Substitutions in a minibinder against a Halieaceae carrier domain-containing protein

The target was a carrier domain-containing protein from Halieaceae.

Target sequence: MDIQSDVIAILQSTLGIPAGSIAAHPDTRILGAIPEMDSMSVVGILASLEEQYGITVDDDEIDADVFATVGSLTAFVAAKLD

Starting minibinder sequence: SMTLAERAFAFIERMVRKYGLPGDEEARREAARVRRMVREIEADPELTDAEKELTVIKLMLRFVHFLMREAQQ

Folding the sequences together gives this model.
Amino acid sequence: MDIQSDVIAILQSTLGIPAGSIAAHPDTRILGAIPEMDSMSVVGILASLEEQYGITVDDDEIDADVFATVGSLTAFVAAKLD
Amino acid sequence: SMTLAERAFAFIERMVRKYGLPGDEEARREAARVRRMVREIEADPELTDAEKELTVIKLMLRFVHFLMREAQQ
């Protein structure tokens, strides 16, 4: 299981952009940097992560910092799995 | 160009298509309730634009969770 790879795949599929569009690096920016990304996309991405990992994201856990980079979103998912 | 409410309404429709069954009256009733709440949030003079957006995001996640629970039954 590679959480970063799963996060990138979910981002690309939810945003409707091709595989390879998002650089596989923790510092790769997402919210505010990827033009297809908007606030409703955030919800769709979270729902897909919930389905993928069987986790539940509480609405009080939603924070723009979580969606700043591939790394921050990956870390959020990893924390939910611990 | 699209307003927060317009984006949220389009999202609600997409989620009902994704998770809902045709003719699911509970999903339609909940969607209508959530649309009313979105309009109330958008109209609230006490909220900044950022606060409105975050509040709507949280509401949308709760709506998706409702649909997921309905689909499991």

All structures and outcomes described here came from computation, and none was measured in an experiment.

Design 1 made the substitutions F11V and M68R in the starting binder. F11, in helix 1, had rested against target M40, V43 and G44, and M68, in helix 3, against target A47 and E51. Predicted affinity increased, and this became the running best. V11 touched target V43, while R68 formed salt bridges with target E50 and E51 and a hydrogen bond to the A47 backbone. Binder R7 also gained a salt bridge with target D38. Arginine probably suited the glutamate pair better than methionine, although the smaller residue at 11 may have contributed too.

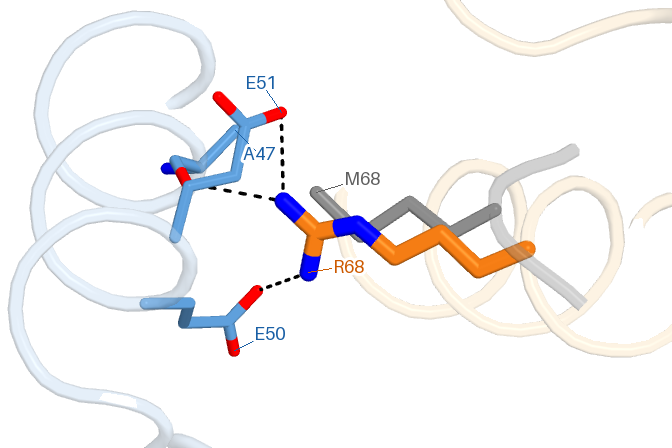
M68R beside target A47, E50 and E51, with the old side chain in gray, the new one in orange and target residues in blue. In every panel, a dashed line is a polar contact in that particular model; only those that persist from model to model count as bonds in the text.

Design 2 added R7M and H65R. Binder R7 had paired with target D38 and touched M40, and binder H65 had hydrogen-bonded to target E50. The modelled interaction got much weaker, so neither substitution was kept. M7 retained only the M40 contact. R65 made a salt bridge with target E50 and a hydrogen bond to the V57 backbone, but binder R68 lost its bridge to target E51. The new charge pair apparently could not make up for those given up.

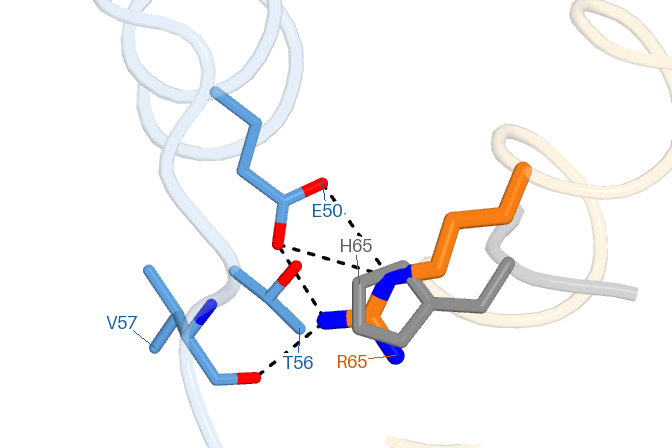
H65R with target E50, T56 and V57.

Design 3 introduced K18R and L61Q into design 1. K18 had only grazed target S48 and E51, while L61 had lain against target L46 and V57. The result was superior by the score and became the running best. R18 hydrogen-bonded to target S48 and formed a salt bridge with E51. Q61 fitted against target L46, D59 and I62, with hydrogen bonds to E50 and the V57 backbone. The longer reach of arginine and the amide of glutamine plausibly satisfied polar groups that the old residues had left unused, though their shares could not be separated.

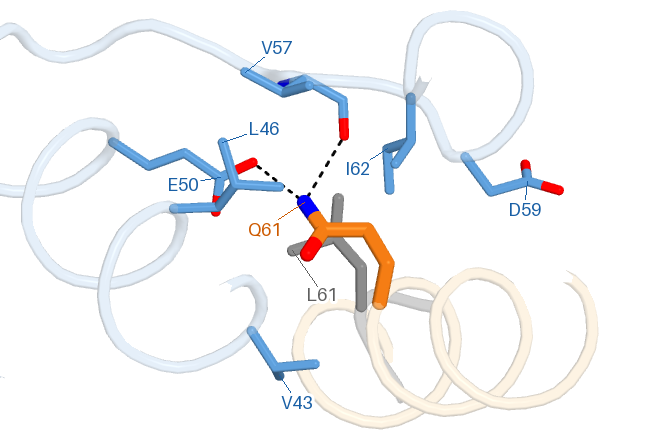
L61Q among target V43, L46, E50, V57, D59 and I62.

Design 4 applied Y19N and H65D to the new running best. Y19 had covered target A47 and E51 and hydrogen-bonded to the latter, and H65 had hydrogen-bonded to target E50. This design was expected to be a much weaker binder and was dropped. It could not be placed reliably on the target, so its contacts were unknown. On chemical grounds, aspartate could have been repelled by target E50, and asparagine lacked the reach and surface of tyrosine.

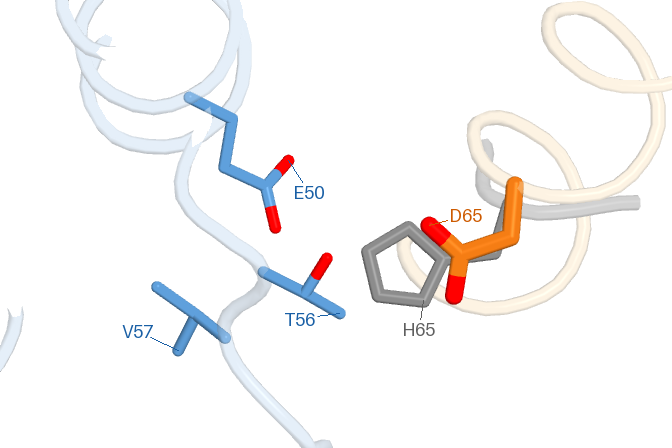
H65D shown with target E50, T56 and V57.

Design 5 combined R7M with R18K. R7 had engaged target D38 through a salt bridge, S39 through a hydrogen bond and M40 through packing. R18 had bonded to target S48 and E51. Predicted affinity decreased, and design 3 remained the running best. M7 touched D38 and M40 without polar bonds, K18 kept only the E51 salt bridge, and binder E53 lost its hydrogen bond to target S39. The thinner polar network was the likely cause.

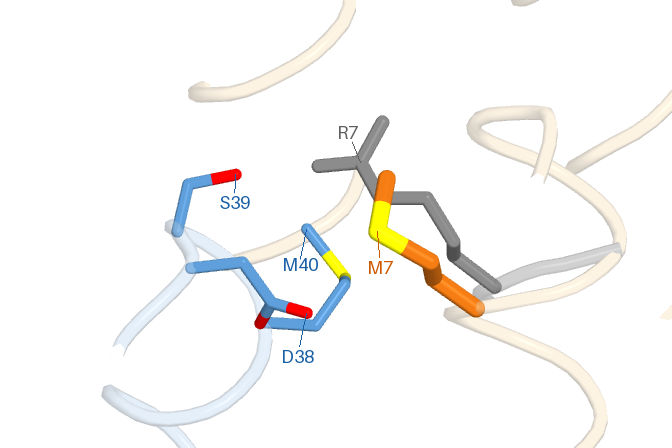
R7M next to target D38, S39 and M40.

Design 6 carried L4V and R18E. L4 had made only glancing contact with target M40, whereas R18 had held target S48 and E51. The design was far inferior by the score and was set aside. V4 remained marginal to the interface, but E18 put a negative charge close to target E51. Replacing an attraction with a repulsion probably accounted for much of the decline, although R18E was not tested alone.

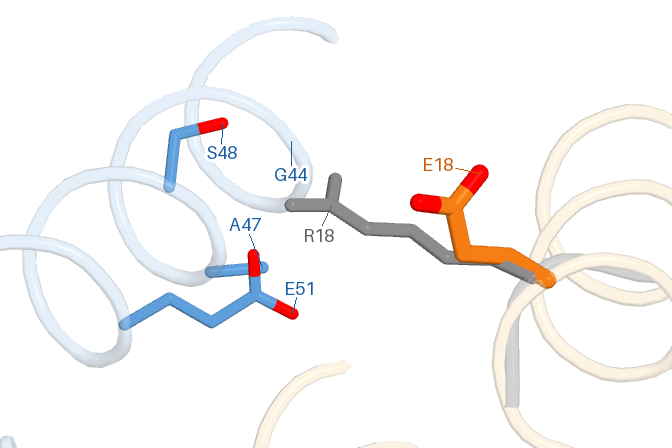
R18E with target G44, A47, S48 and E51.

Design 7 tested V56A and H65N. Binder V56 had sat against target M40, and H65 had touched and hydrogen-bonded to target E50. Predicted affinity was essentially unchanged, and the running best stayed as it was. A56 scarcely reached M40, and N65 hydrogen-bonded to the backbone of target V57. Elsewhere, binder R18 gained contact with target A47, while binder Q61 lost target L46 and binder R62 lost its salt bridge with target D59. The gains and losses may have roughly cancelled.

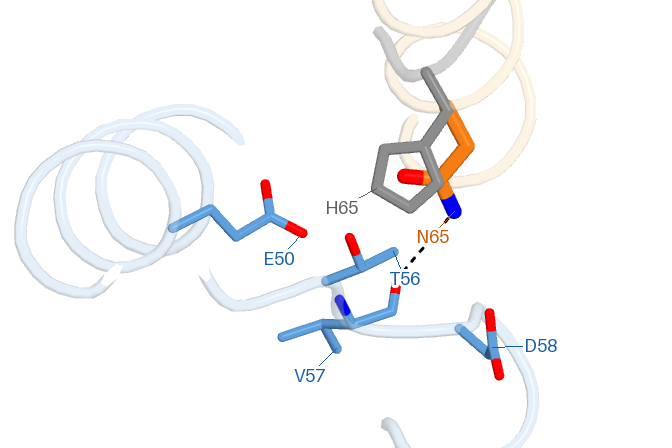
H65N near target E50, T56, V57 and D58.

Design 8 made R7K and E53L. R7 had contacted target D38, S39 and M40, and binder E53 had hydrogen-bonded to the same serine. Together the substitutions were expected to reduce affinity, and they were not carried forward. K7 only brushed D38 and M40, and L53 lay against S39 with no hydrogen bond. Lysine preserved the charge but not the salt bridge, which suggested that the length and forked head of arginine mattered here. Target S39 also lost both of these hydrogen-bond partners.

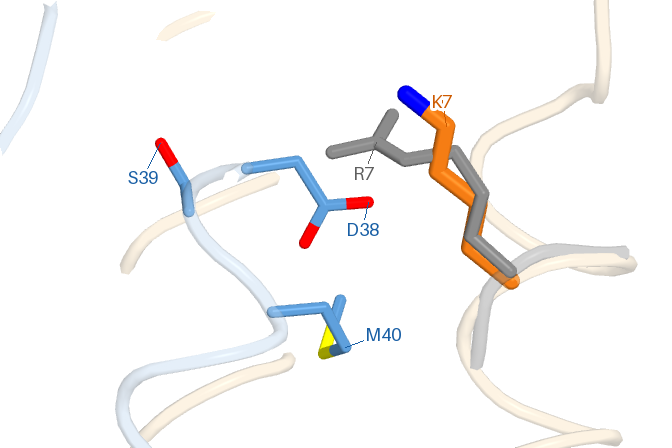
R7K alongside target D38, S39 and M40.

Design 9 paired Y19V with E53N. Y19 had spanned target A47 and E51, and E53 had bonded to target S39. The modelled interaction got weaker, and the pair was discarded. N53 still hydrogen-bonded to S39, but V19 found no lasting contact. Binder V11, R18 and I57 also lost their respective contacts with target V43, S48 and M40. Since the bond at 53 survived, removal of the tyrosine seemed the likelier explanation.

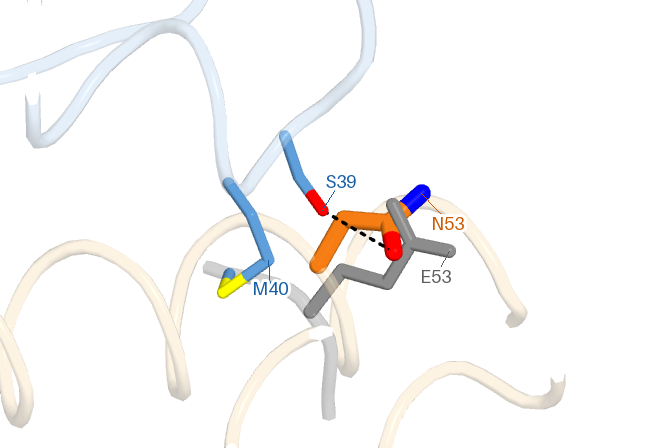
E53N with target S39 and M40.

Design 10 introduced I57Q and Q61L. Binder I57 had nestled among target S39, M40, V42 and I62. Q61 had touched target L46, D59 and I62 and hydrogen-bonded to E50 and the V57 backbone. This design was inferior by the score to the running best. Q57 bonded to the S39 backbone but gave up M40 and V42, while L61 made only packing contacts with target L46, V57 and I62. The swap probably mismatched both sites, putting an amide on a largely nonpolar patch and removing one that had polar partners.

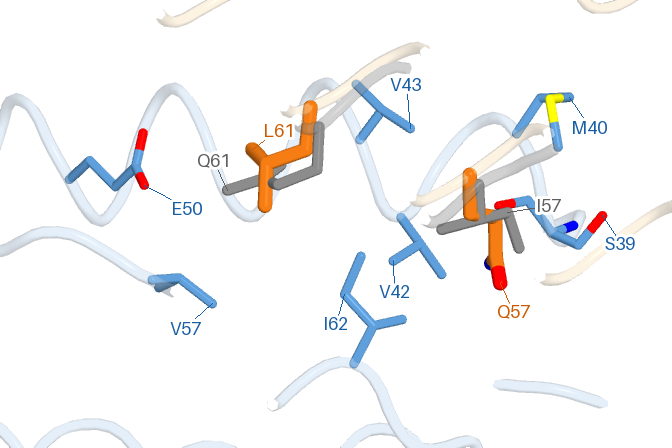
Q61L and I57Q with target S39, M40, V42, E50, V57 and I62.

Design 11 combined R18K and I57Q. R18 had bonded to target S48 and E51, and I57 had occupied the patch around target M40, V42 and I62. Predicted affinity fell, leaving design 3 in place. K18 retained the E51 salt bridge alone, and Q57 touched only V42. Although binder Q61 was unchanged, it lost its hydrogen bonds to target E50 and V57, hinting that isoleucine at 57 helped position the next turn of helix 3.

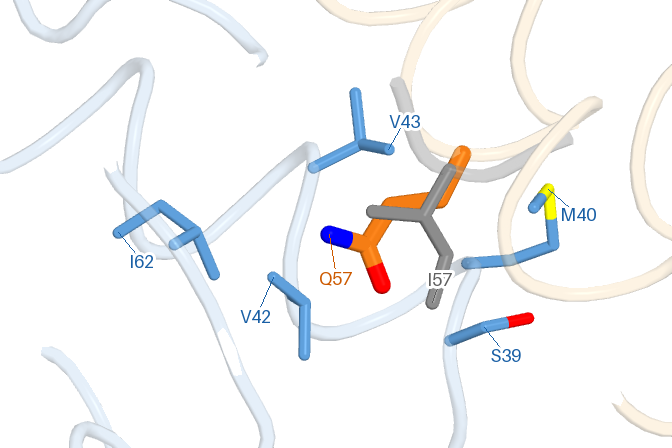
I57Q amid target S39, M40, V42, V43 and I62.

Design 12 tried L54M and M60W. L54 had been at the edge of contact with target I62, and M60 had leaned on target V43. The pair was expected to reduce affinity greatly and was not kept. M54 reached target A64, and W60 touched target M40 and V43. However, binder R7 lost its salt bridge to target D38, V11 its contact with target V43, and R18 its hydrogen bond to target S48. The bulky indole may have shifted helix 1 out of position.

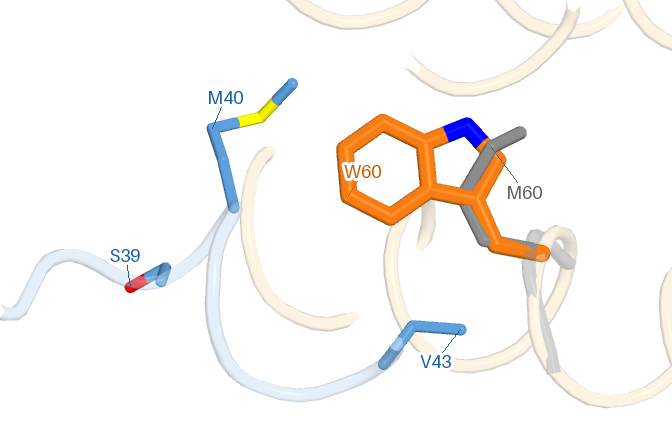
M60W beside target S39, M40 and V43.

Design 13 carried R7N and V64I. R7 had bonded to target D38 and S39 and touched M40, while binder V64 had only skimmed target V43 and A47. The design was expected to be a weaker binder than the running best. I64 was just as peripheral, and N7 kept only the M40 contact. Binder E53 also lost its hydrogen bond to target S39. A short, neutral asparagine presumably could not replace the arginine's link to D38.

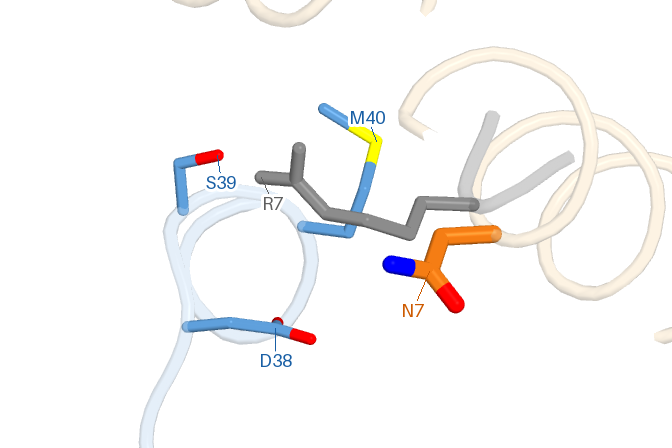
R7N with target D38, S39 and M40.

Design 14 made Q61L and H65R. Both old residues had hydrogen-bonded to target E50, and Q61 had also contacted target L46, V57, D59 and I62. The modelled interaction weakened, and the running best was retained. L61 touched only L46, while R65 formed a salt bridge with E50 and a hydrogen bond to the V57 backbone. Arginine thus took over the glutamine's polar partners, but seemingly did not compensate for the packing lost around D59 and I62.

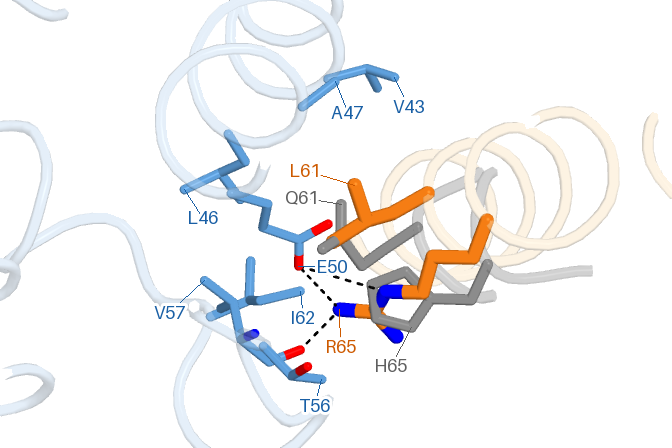
Q61L and H65R with target L46, E50, V57 and I62.

Design 15 tested I57M and F66A. I57 had contacted target S39, M40, V42 and I62, whereas F66 had no consistent contact with the target. Predicted affinity decreased sharply, and both substitutions were dropped. M57 kept all of those partners except M40, and A66 stayed out of the interface. The contacts did not explain so large an effect. F66 might have supported the binder's own fold, or flexible methionine might have fitted less firmly than isoleucine.

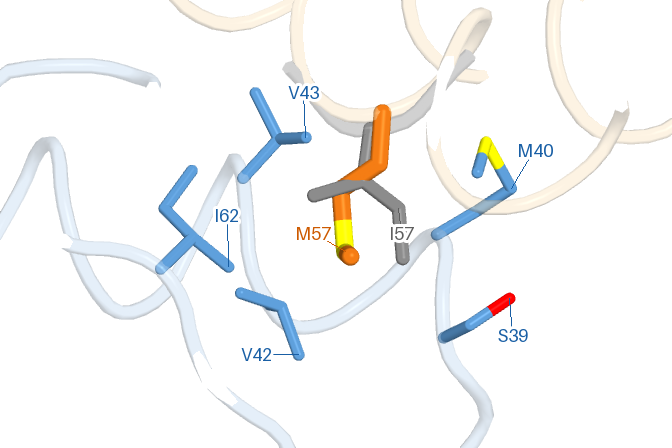
I57M among target S39, M40, V42, V43 and I62.

Design 16 introduced A8H and Q61I. A8 had lightly touched target M40, and Q61 had combined packing with hydrogen bonds to target E50 and V57. By the score it was far inferior to the running best. H8 hardly reached target S39, and I61 lay against target L46, D59 and I62 without hydrogen bonds. The same helix 1 contacts disappeared as in design 12. Loss of the amide and crowding by histidine could each have contributed.

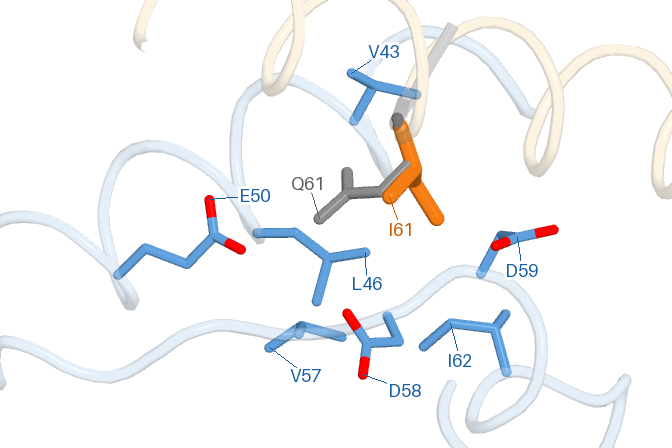
Q61I near target L46, E50, V57, D59 and I62.

Design 17 combined L54V and I57A. L54 had grazed target I62, and I57 had filled the space between target S39, M40, V42 and I62. The result was expected to be a weaker binder and was not adopted. V54 had no persistent target contact, and A57 only brushed the patch. Binder H65 gained a hydrogen bond to the target V57 backbone, but the lost hydrophobic packing probably outweighed it.

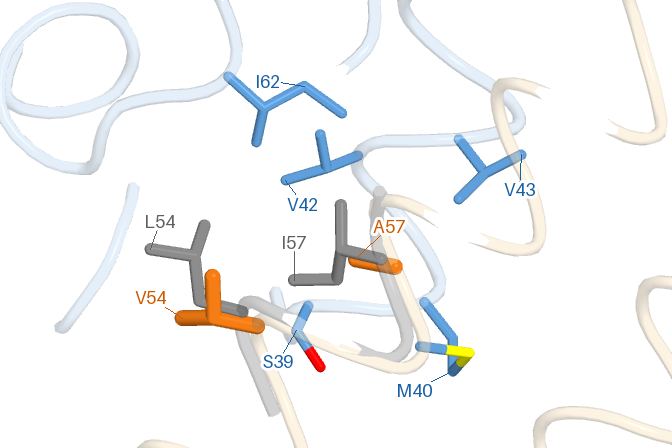
I57A and L54V with target S39, M40, V42, V43 and I62.

The best overall was design 3, carrying F11V, K18R, L61Q and M68R. It was expected to be a much stronger binder than the starting sequence, and its interface was predicted with confidence.

Final sequence: SMTLAERAFAVIERMVRRYGLPGDEEARREAARVRRMVREIEADPELTDAEKELTVIKLMQRFVHFLRREAQQ

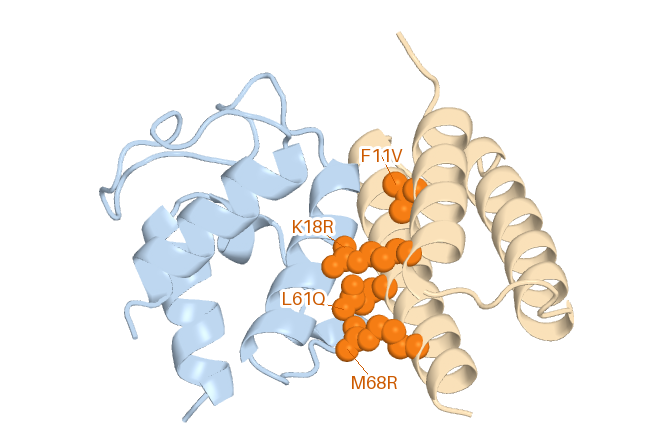
The whole final complex, with the target in pale blue, the binder in pale orange and side chains that differ from the start as orange spheres.

The predictions favored a hydrophobic center of moderately sized side chains, with binder V11, V56, I57 and M60 covering target M40, V42, V43 and I62. Around it, they favored arginines facing the target's acids: binder R7 at D38, R18 at E51 and neighboring S48, R62 at D59 and R68 at E50. Hydrogen bonds completed the interface, from binder Y19 to target E51, E53 to target S39, H65 to target E50, and Q61 to target E50 and the V57 backbone. Asparagine at 65 was tolerated together with alanine at 56.

Because substitutions came in pairs, preferences at single binder positions remained inferences. The predictions disfavored designs with acidic residues at 18 or 65, replacements for arginine at 7 or 18, small residues at 19, or nonpolar residues in place of Q61. They likewise went against those with arginine at 65, tryptophan at 60, or glutamine, methionine or alanine in place of I57.